# Interface edits in a minibinder against an archaeal exosome subunit

The starting design was a 70-residue helical minibinder that lay across strands and neighbouring loops of its target, an archaeal exosome subunit. All binding outcomes came from evaluating predicted interfaces, so they, like the structures, were computed rather than measured.

Target sequence: MADKLEVTVEIIAHATEDVEKILDSFFELFNIPKDEFSRQNLTGHFDNPITLLRAKIKKKDAKSFLEKLVSKIPKDEFEALIDDIENRLQDSTLHLRFGKQEMIRGKMIQEEKDAIKFKIVTPAYNKKDTVKNYVTLLTGKSK

Starting design: QSKADRLYELLLDGLSNDEISIKFFQEANEYLETEDFDKLKELHESFYKEYPGYRDIDESAYERFKKILQ

In silico complex, binder last:
Amino acid sequence: MADKLEVTVEIIAHATEDVEKILDSFFELFNIPKDEFSRQNLTGHFDNPITLLRAKIKKKDAKSFLEKLVSKIPKDEFEALIDDIENRLQDSTLHLRFGKQEMIRGKMIQEEKDAIKFKIVTPAYNKKDTVKNYVTLLTGKSK
Amino acid sequence: QSKADRLYELLLDGLSNDEISIKFFQEANEYLETEDFDKLKELHESFYKEYPGYRDIDESAYERFKKILQ
């Protein structure tokens, strides 16, 4: 149900990375304005600066965002994601991780390290229905 | 890739934009800089005991961090 759908986007930018370029690429791909992102500066290991970027996308905007996200995932990557979807669930939250550099090049490739994180929440269901609900959400198929 | 570098990458993967997560990240980095892995292990265990919901932010990073410190 779109009224309860929510996507949280979290990105860490290292000191050597261009925050504006990251956010411009995200806007180009997903039409999410840069001012939707909060920015927090932190000091990392050995005082290296990092920037935390976070946006929360709700309701109809979240549904539209997810349709765009899926369209940017290569078919074989998307099939693998769906086949592995149970391993990406934590307490009814779906966790997806994609490469920052591949996003800048216009593709969403699954990545473990230094990734863009998406945390997706839908209405609560029992655990068996949760997997089916997320598959339906991402594939666009009813039931 | 060093143990300290692997642990730092995992701290980054688990980091959220809120005061509790940031405080943990900063304290963990202090122990990591001095390579005090015993203190780091104690901190990691006590943090997720007190704040179990933060494990849900990045379960993969939590498990791998724990395994490296065994």

In binder helix 1, Y8 rested on target G44 and H45, while E9 and D13 paired with target K113 and R97. Binder L12, L15, I22 and F25 covered a hydrophobic patch formed by target I12, L42, I50 and L52. The binder's loop placed N17 beside target R54, and its helix 4 met target Q90, H95 and R97. Each step edited the working design, meaning the best design up to that point.

## 1. L32->F

Binder L32, in helix 2, only grazed target H45. Computed binding went down with phenylalanine in its place. The variant had no reliable pose, leaving poor accommodation of the larger ring as a tentative explanation.

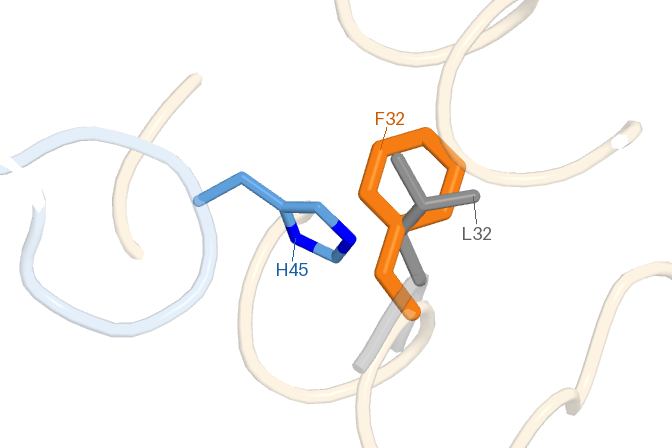
L32->F near target H45, overlaid on the earlier pose, with the old side chain gray, the new one orange and target residues blue. Throughout, dashed lines are the polar contacts of just the one model drawn; some don't hold up in repeat predictions, and the text doesn't count them.

## 2. L12->M and I22->F

Binder L12 lay against target I12, and I22 in helix 2 against target L42 and L52. Together the edits lowered computed binding. No dependable pose emerged; the new shapes may have fitted the hydrophobic patch less well, but neither edit was isolated.

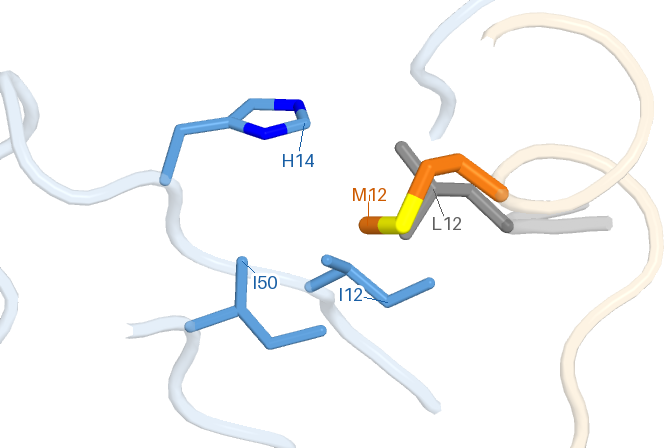
L12->M with target I12, H14 and I50.

## 3. Y8->F and D13->E

In helix 1, Y8 packed against target G44 and H45 and hydrogen-bonded to the latter's backbone. Binder D13 formed a salt bridge with target R97 and a backbone hydrogen bond with target K117. Computed binding fell, and the variant could not be placed confidently. Losing the tyrosine hydroxyl or lengthening the acidic side chain could each have disturbed these polar contacts.

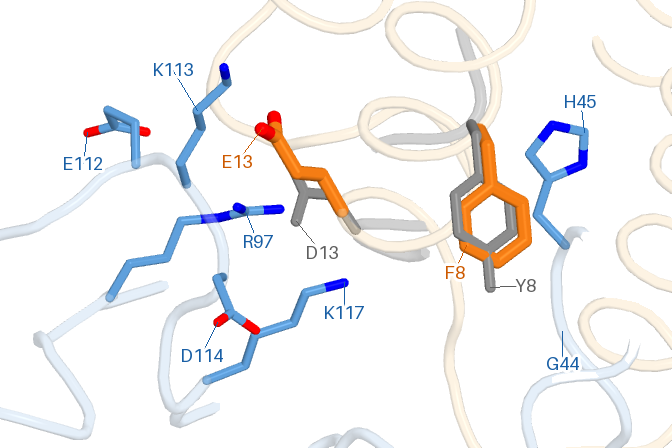
Y8->F and D13->E with target G44, H45, R97, K113 and K117.

## 4. E9->A and L15->V

Binder E9 was salt-bridged to target K113, while loop residue L15 touched target I12, L42 and L52. This pair sent computed binding down. The pose was uncertain, but the loss of a charge pair and the shorter reach of valine were both plausible causes.

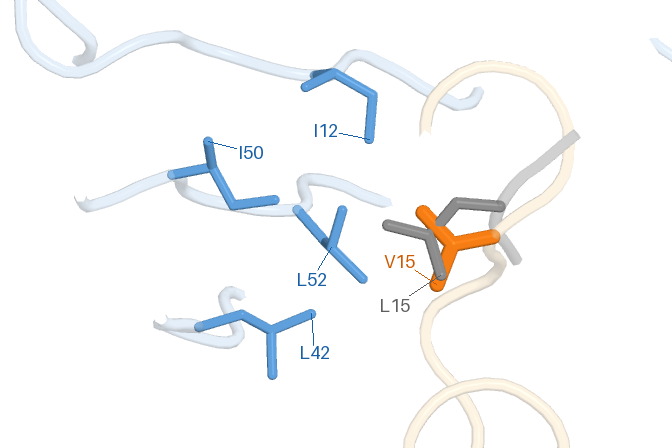
L15->V with target I12, L42, I50 and L52.

## 5. I22->F and I57->Y

Binder I22 sat on target L42 and L52, and the backbone of I57, in helix 4, hydrogen-bonded to target H95. Computed binding held about level, and the starting sequence remained the working design. F22 kept its neighbours and added target Q40, while Y57 lay against target R88 and H95. There appeared to be room for both rings, with no net benefit.

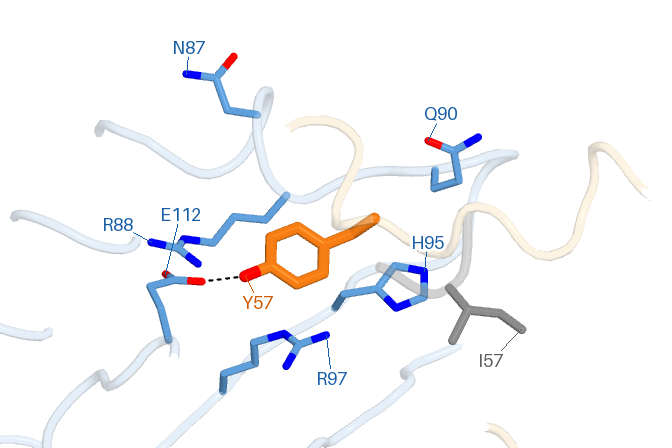
I57->Y with target R88, Q90, H95 and R97, the old binder overlaid on the new pose.

## 6. G53->E and D56->K

In helix 4, G53 had no consistent contact. Binder D56 touched target Q90, bonded through its backbone to target H95 and lay near the acidic target D91. Computed binding went up, and both edits entered the working design. E53 and K56 both met target Q90, and K56 hydrogen-bonded to the backbone of target L89. Relief of charge repulsion probably helped, although the edits were not separated.

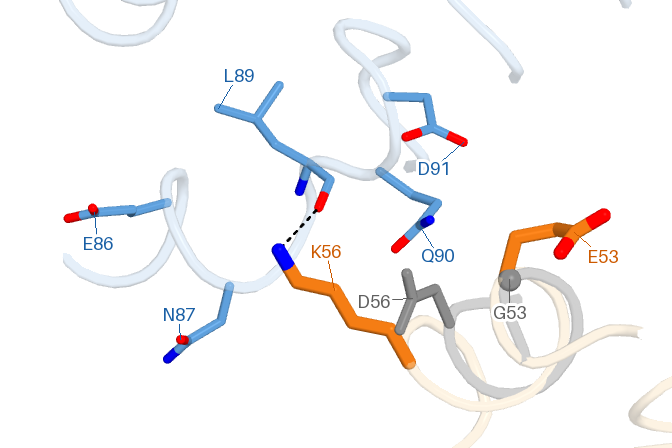
G53->E and D56->K with target E86, N87, L89, Q90 and D91, the old binder overlaid on the new pose.

## 7. L32->S and E33->F

Binder L32 now rested on target H45. Its helix 2 neighbour E33 touched target F46 and hydrogen-bonded to that residue's backbone, close to the like-charged target D47. Computed binding dropped sharply, with no trustworthy pose. Giving up both leucine packing and a polar contact may have loosened the hold on this edge of the site.

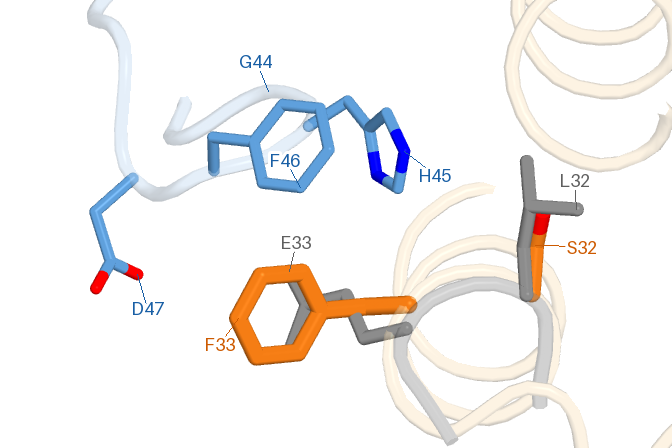
L32->S and E33->F with target G44, H45, F46 and D47.

## 8. E33->K and K56->D

These edits reversed two binder charges: E33, beside target F46 and D47, and K56, which contacted target L89 and Q90. A large fall in computed binding followed. No reliable pose was obtained. Aspartate may have restored the repulsion from target D91, though K33 could also have contributed.

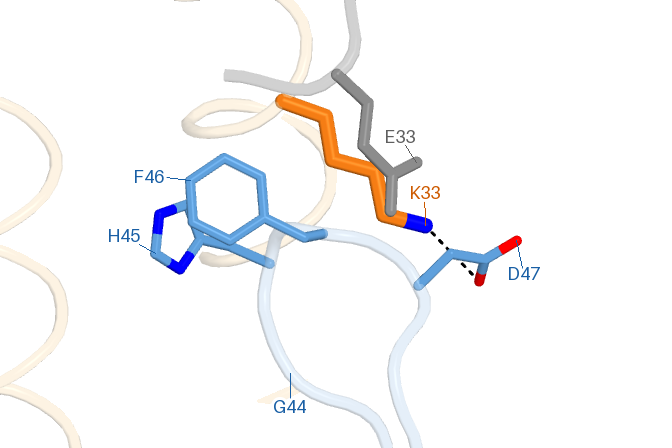
E33->K with target G44, H45, F46 and D47.

## 9. E33->K and I57->E

The edit to binder E33, beside target F46, was now paired with one at I57, which lay against target Q90 and H95. Computed binding went down steeply. K33 formed a salt bridge with target D47 and E57 another with target K119, but binder Y8 lost its hydrogen bond to target H45. The new charge pairs apparently did not offset disturbances elsewhere.

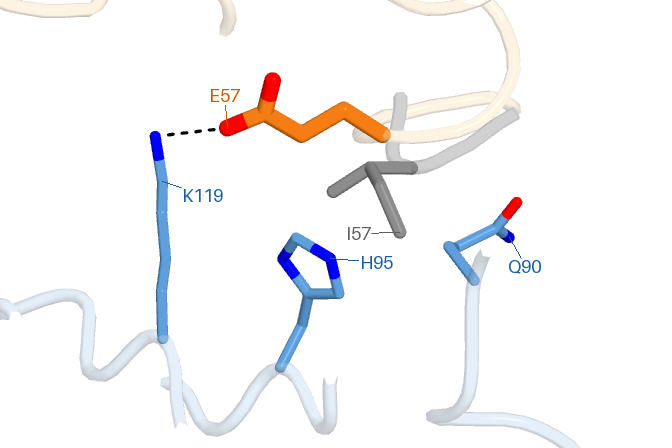
I57->E with target Q90, H95 and K119, the old binder overlaid on the new pose.

## 10. I57->E

Here binder I57, the neighbour of target Q90 and H95, was edited alone. Computed binding declined, though less than in step 9. E57 again paired with target K119 but no longer packed against target Q90, suggesting that isoleucine's fit was worth more than the salt bridge. The comparison also implied that K33 had deepened the loss in that background.

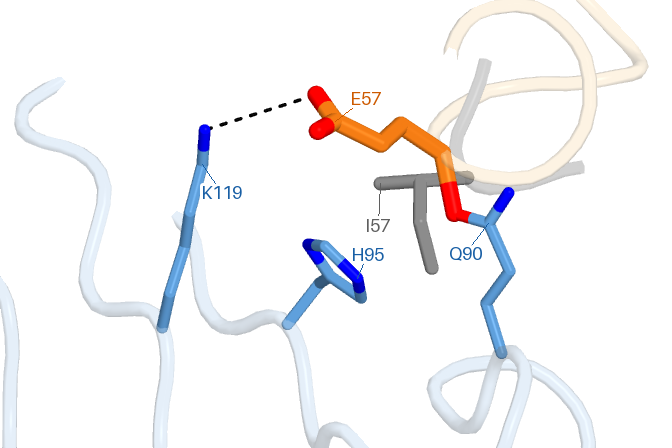
I57->E as a single edit, with target Q90, H95 and K119 and the old binder overlaid on the new pose.

## 11. N17->S

Binder loop residue N17 touched target E10, L52 and R54, with a backbone hydrogen bond to the first. Serine raised computed binding and was carried forward. S17 kept those contacts and added hydrogen bonds to target E10 and R54. Its short hydroxyl side chain probably fitted these charged strand residues better than the larger amide.

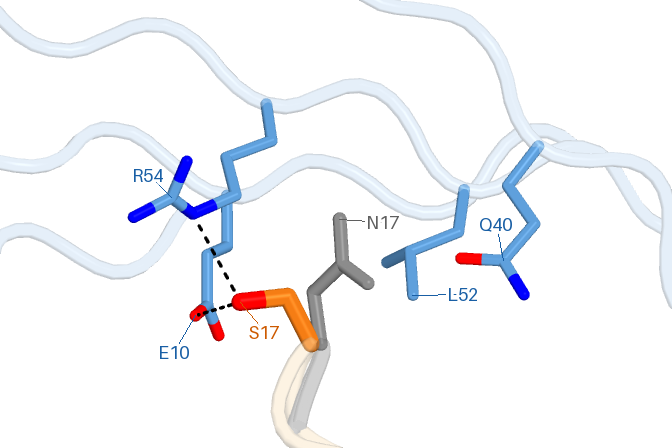
N17->S with target E10, Q40, L52 and R54.

## 12. L15->K

In the same loop, L15 leaned on target I12 and bonded through its backbone to target K117. With lysine there, computed binding fell a long way. The variant lacked a credible pose, but a positive charge was probably costly on a hydrophobic patch next to a target lysine.

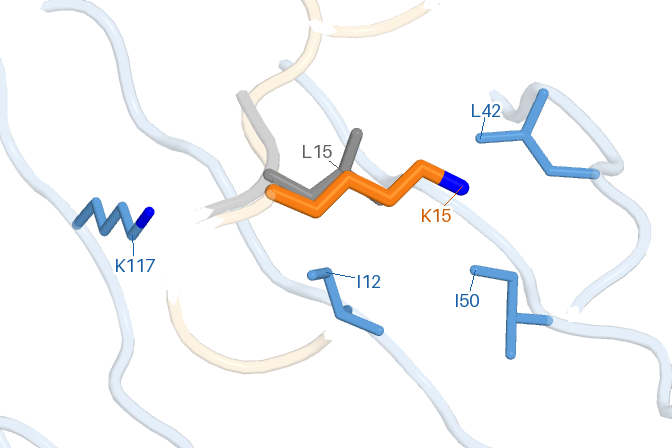
L15->K with target I12, L42, I50 and K117, overlaid on the earlier pose.

## 13. D13->W and N29->E

Binder D13 touched target K113 and hydrogen-bonded to target D114 and K117, while N29 in helix 2 only brushed target T43, G44 and H45. Computed binding went down. W13 gained contact with target E112 but lost the bond to the target D114 backbone. E29 met target G44 as binder F25 lost that contact, so either edit could have been responsible.

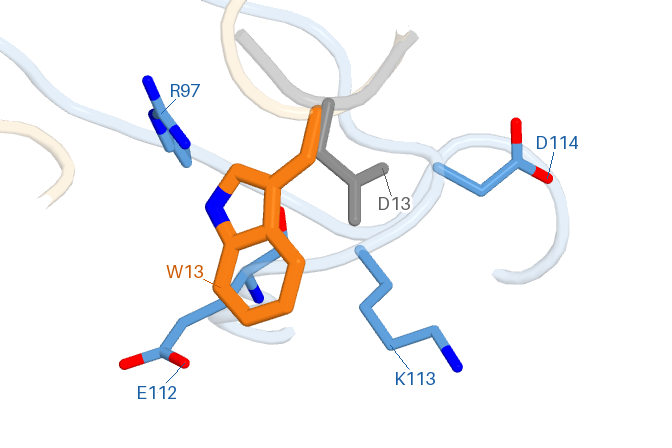
D13->W with target R97, E112, K113 and D114.

## 14. I57->M

Binder I57 now packed against target R88, Q90 and H95. Methionine reduced computed binding. Of those neighbours M57 retained only target H95, although its backbone gained a hydrogen bond to target R97. The flexible, unbranched chain probably filled the site less well.

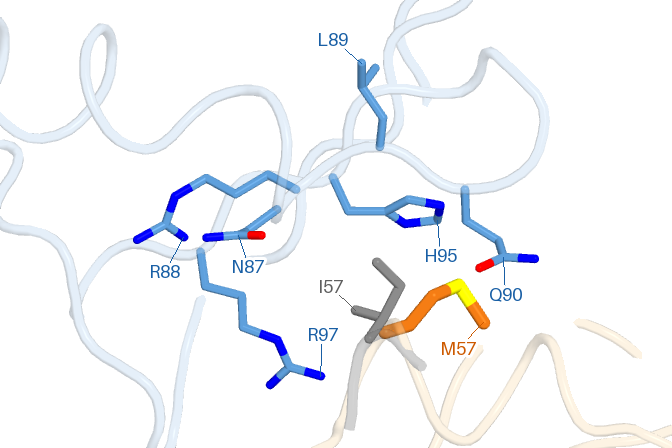
I57->M with target R88, Q90, H95 and R97.

## 15. E33->K and D58->N

Binder E33 still contacted target F46 near target D47, and D58 in helix 4 was salt-bridged to target R97. Computed binding rose, and the working design took both edits. K33 paired with target D47, and N58 hydrogen-bonded to target R97, as did the backbones of binder D13 and I57. Turning repulsion into attraction may have helped, but K33 had also appeared in two large losses, so the gain could have depended on N58 or on the combination.

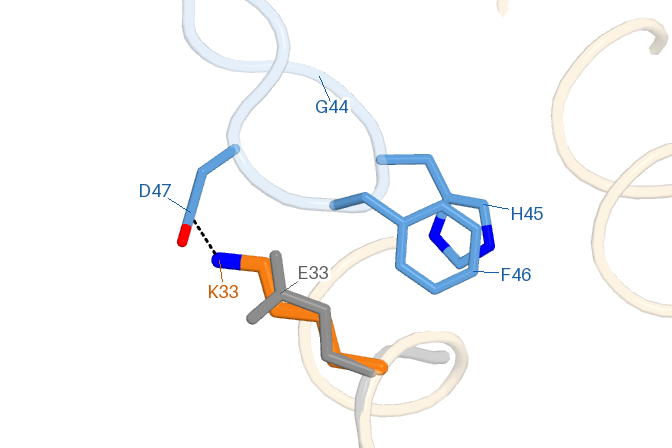
E33->K with target G44, H45, F46 and D47.

## 16. I22->Q

Binder I22 rested on target L42 before this edit. Computed binding was essentially unchanged, and isoleucine was retained. Q22 hydrogen-bonded to target Q40, which may have compensated for the lost hydrophobic contact.

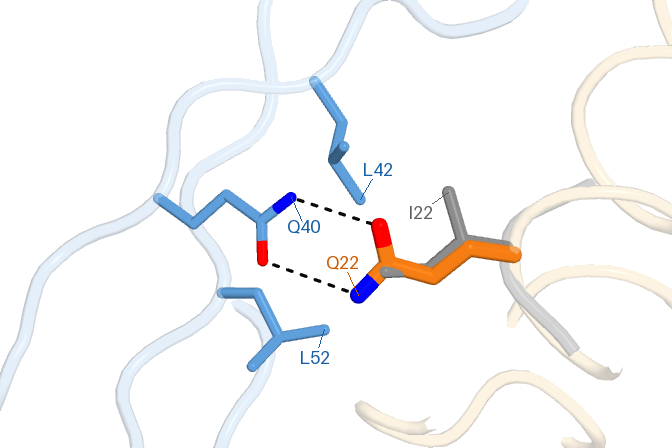
I22->Q with target Q40, L42 and L52.

## 17. E53->G and I57->V

Binder E53 touched target Q90, while I57 met target Q90 and H95 and bonded through its backbone to target R97. Computed binding stayed about the same, and neither edit was kept. V57 preserved the contacts of isoleucine, whereas G53 scarcely reached target Q90. This suggested, without isolating it, that D56->K had mattered more in step 6.

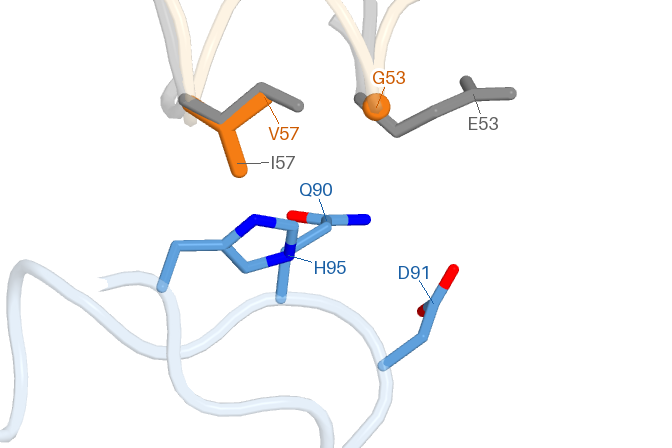
E53->G and I57->V with target Q90, D91 and H95.

## The final design and the target's preferences

The best design was that of step 15, carrying N17->S, E33->K, G53->E, D56->K and D58->N. Its computed binding was far above that of the start, and its interface was predicted with confidence.

Final design: QSKADRLYELLLDGLSSDEISIKFFQEANEYLKTEDFDKLKELHESFYKEYPEYRKINESAYERFKKILQ

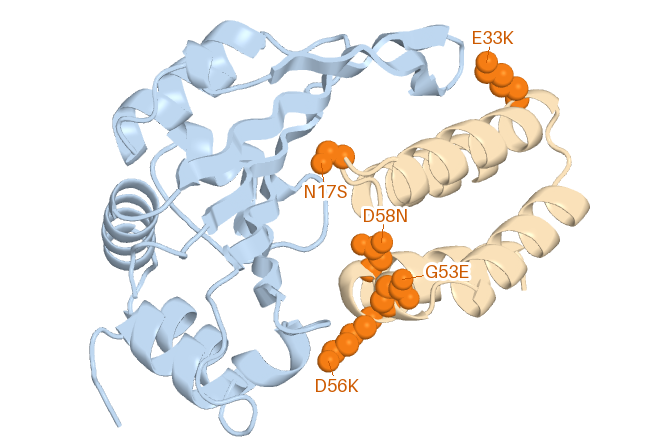
The final complex, with the target pale blue, the binder pale orange and side chains that differ from the start as orange spheres.

The predictions favored a binder that covered target I12, L42 and I50 with hydrophobic side chains, supplied here by L12, L15, I22 and F25. Binder position 22 was tolerant, accepting a glutamine that reached target Q40. Around this patch, the clearest preference was for a small hydroxyl side chain at binder position 17, bonding to target E10 and R54. Binder Y8 and D13 provided further hydrogen bonds, although each was edited only alongside another residue.

In helix 4, the predictions favored lysine over aspartate at position 56, near target D91, and a branched hydrophobic residue at 57, against target Q90 and H95; position 53 seemed to matter less. Binder K33 and N58 were favored as a pair, facing target D47 and R97. The predictions argued against lysine at binder position 15, glutamate or methionine at 57 and phenylalanine at 32, and against trading a well-fitted side chain for a new salt bridge.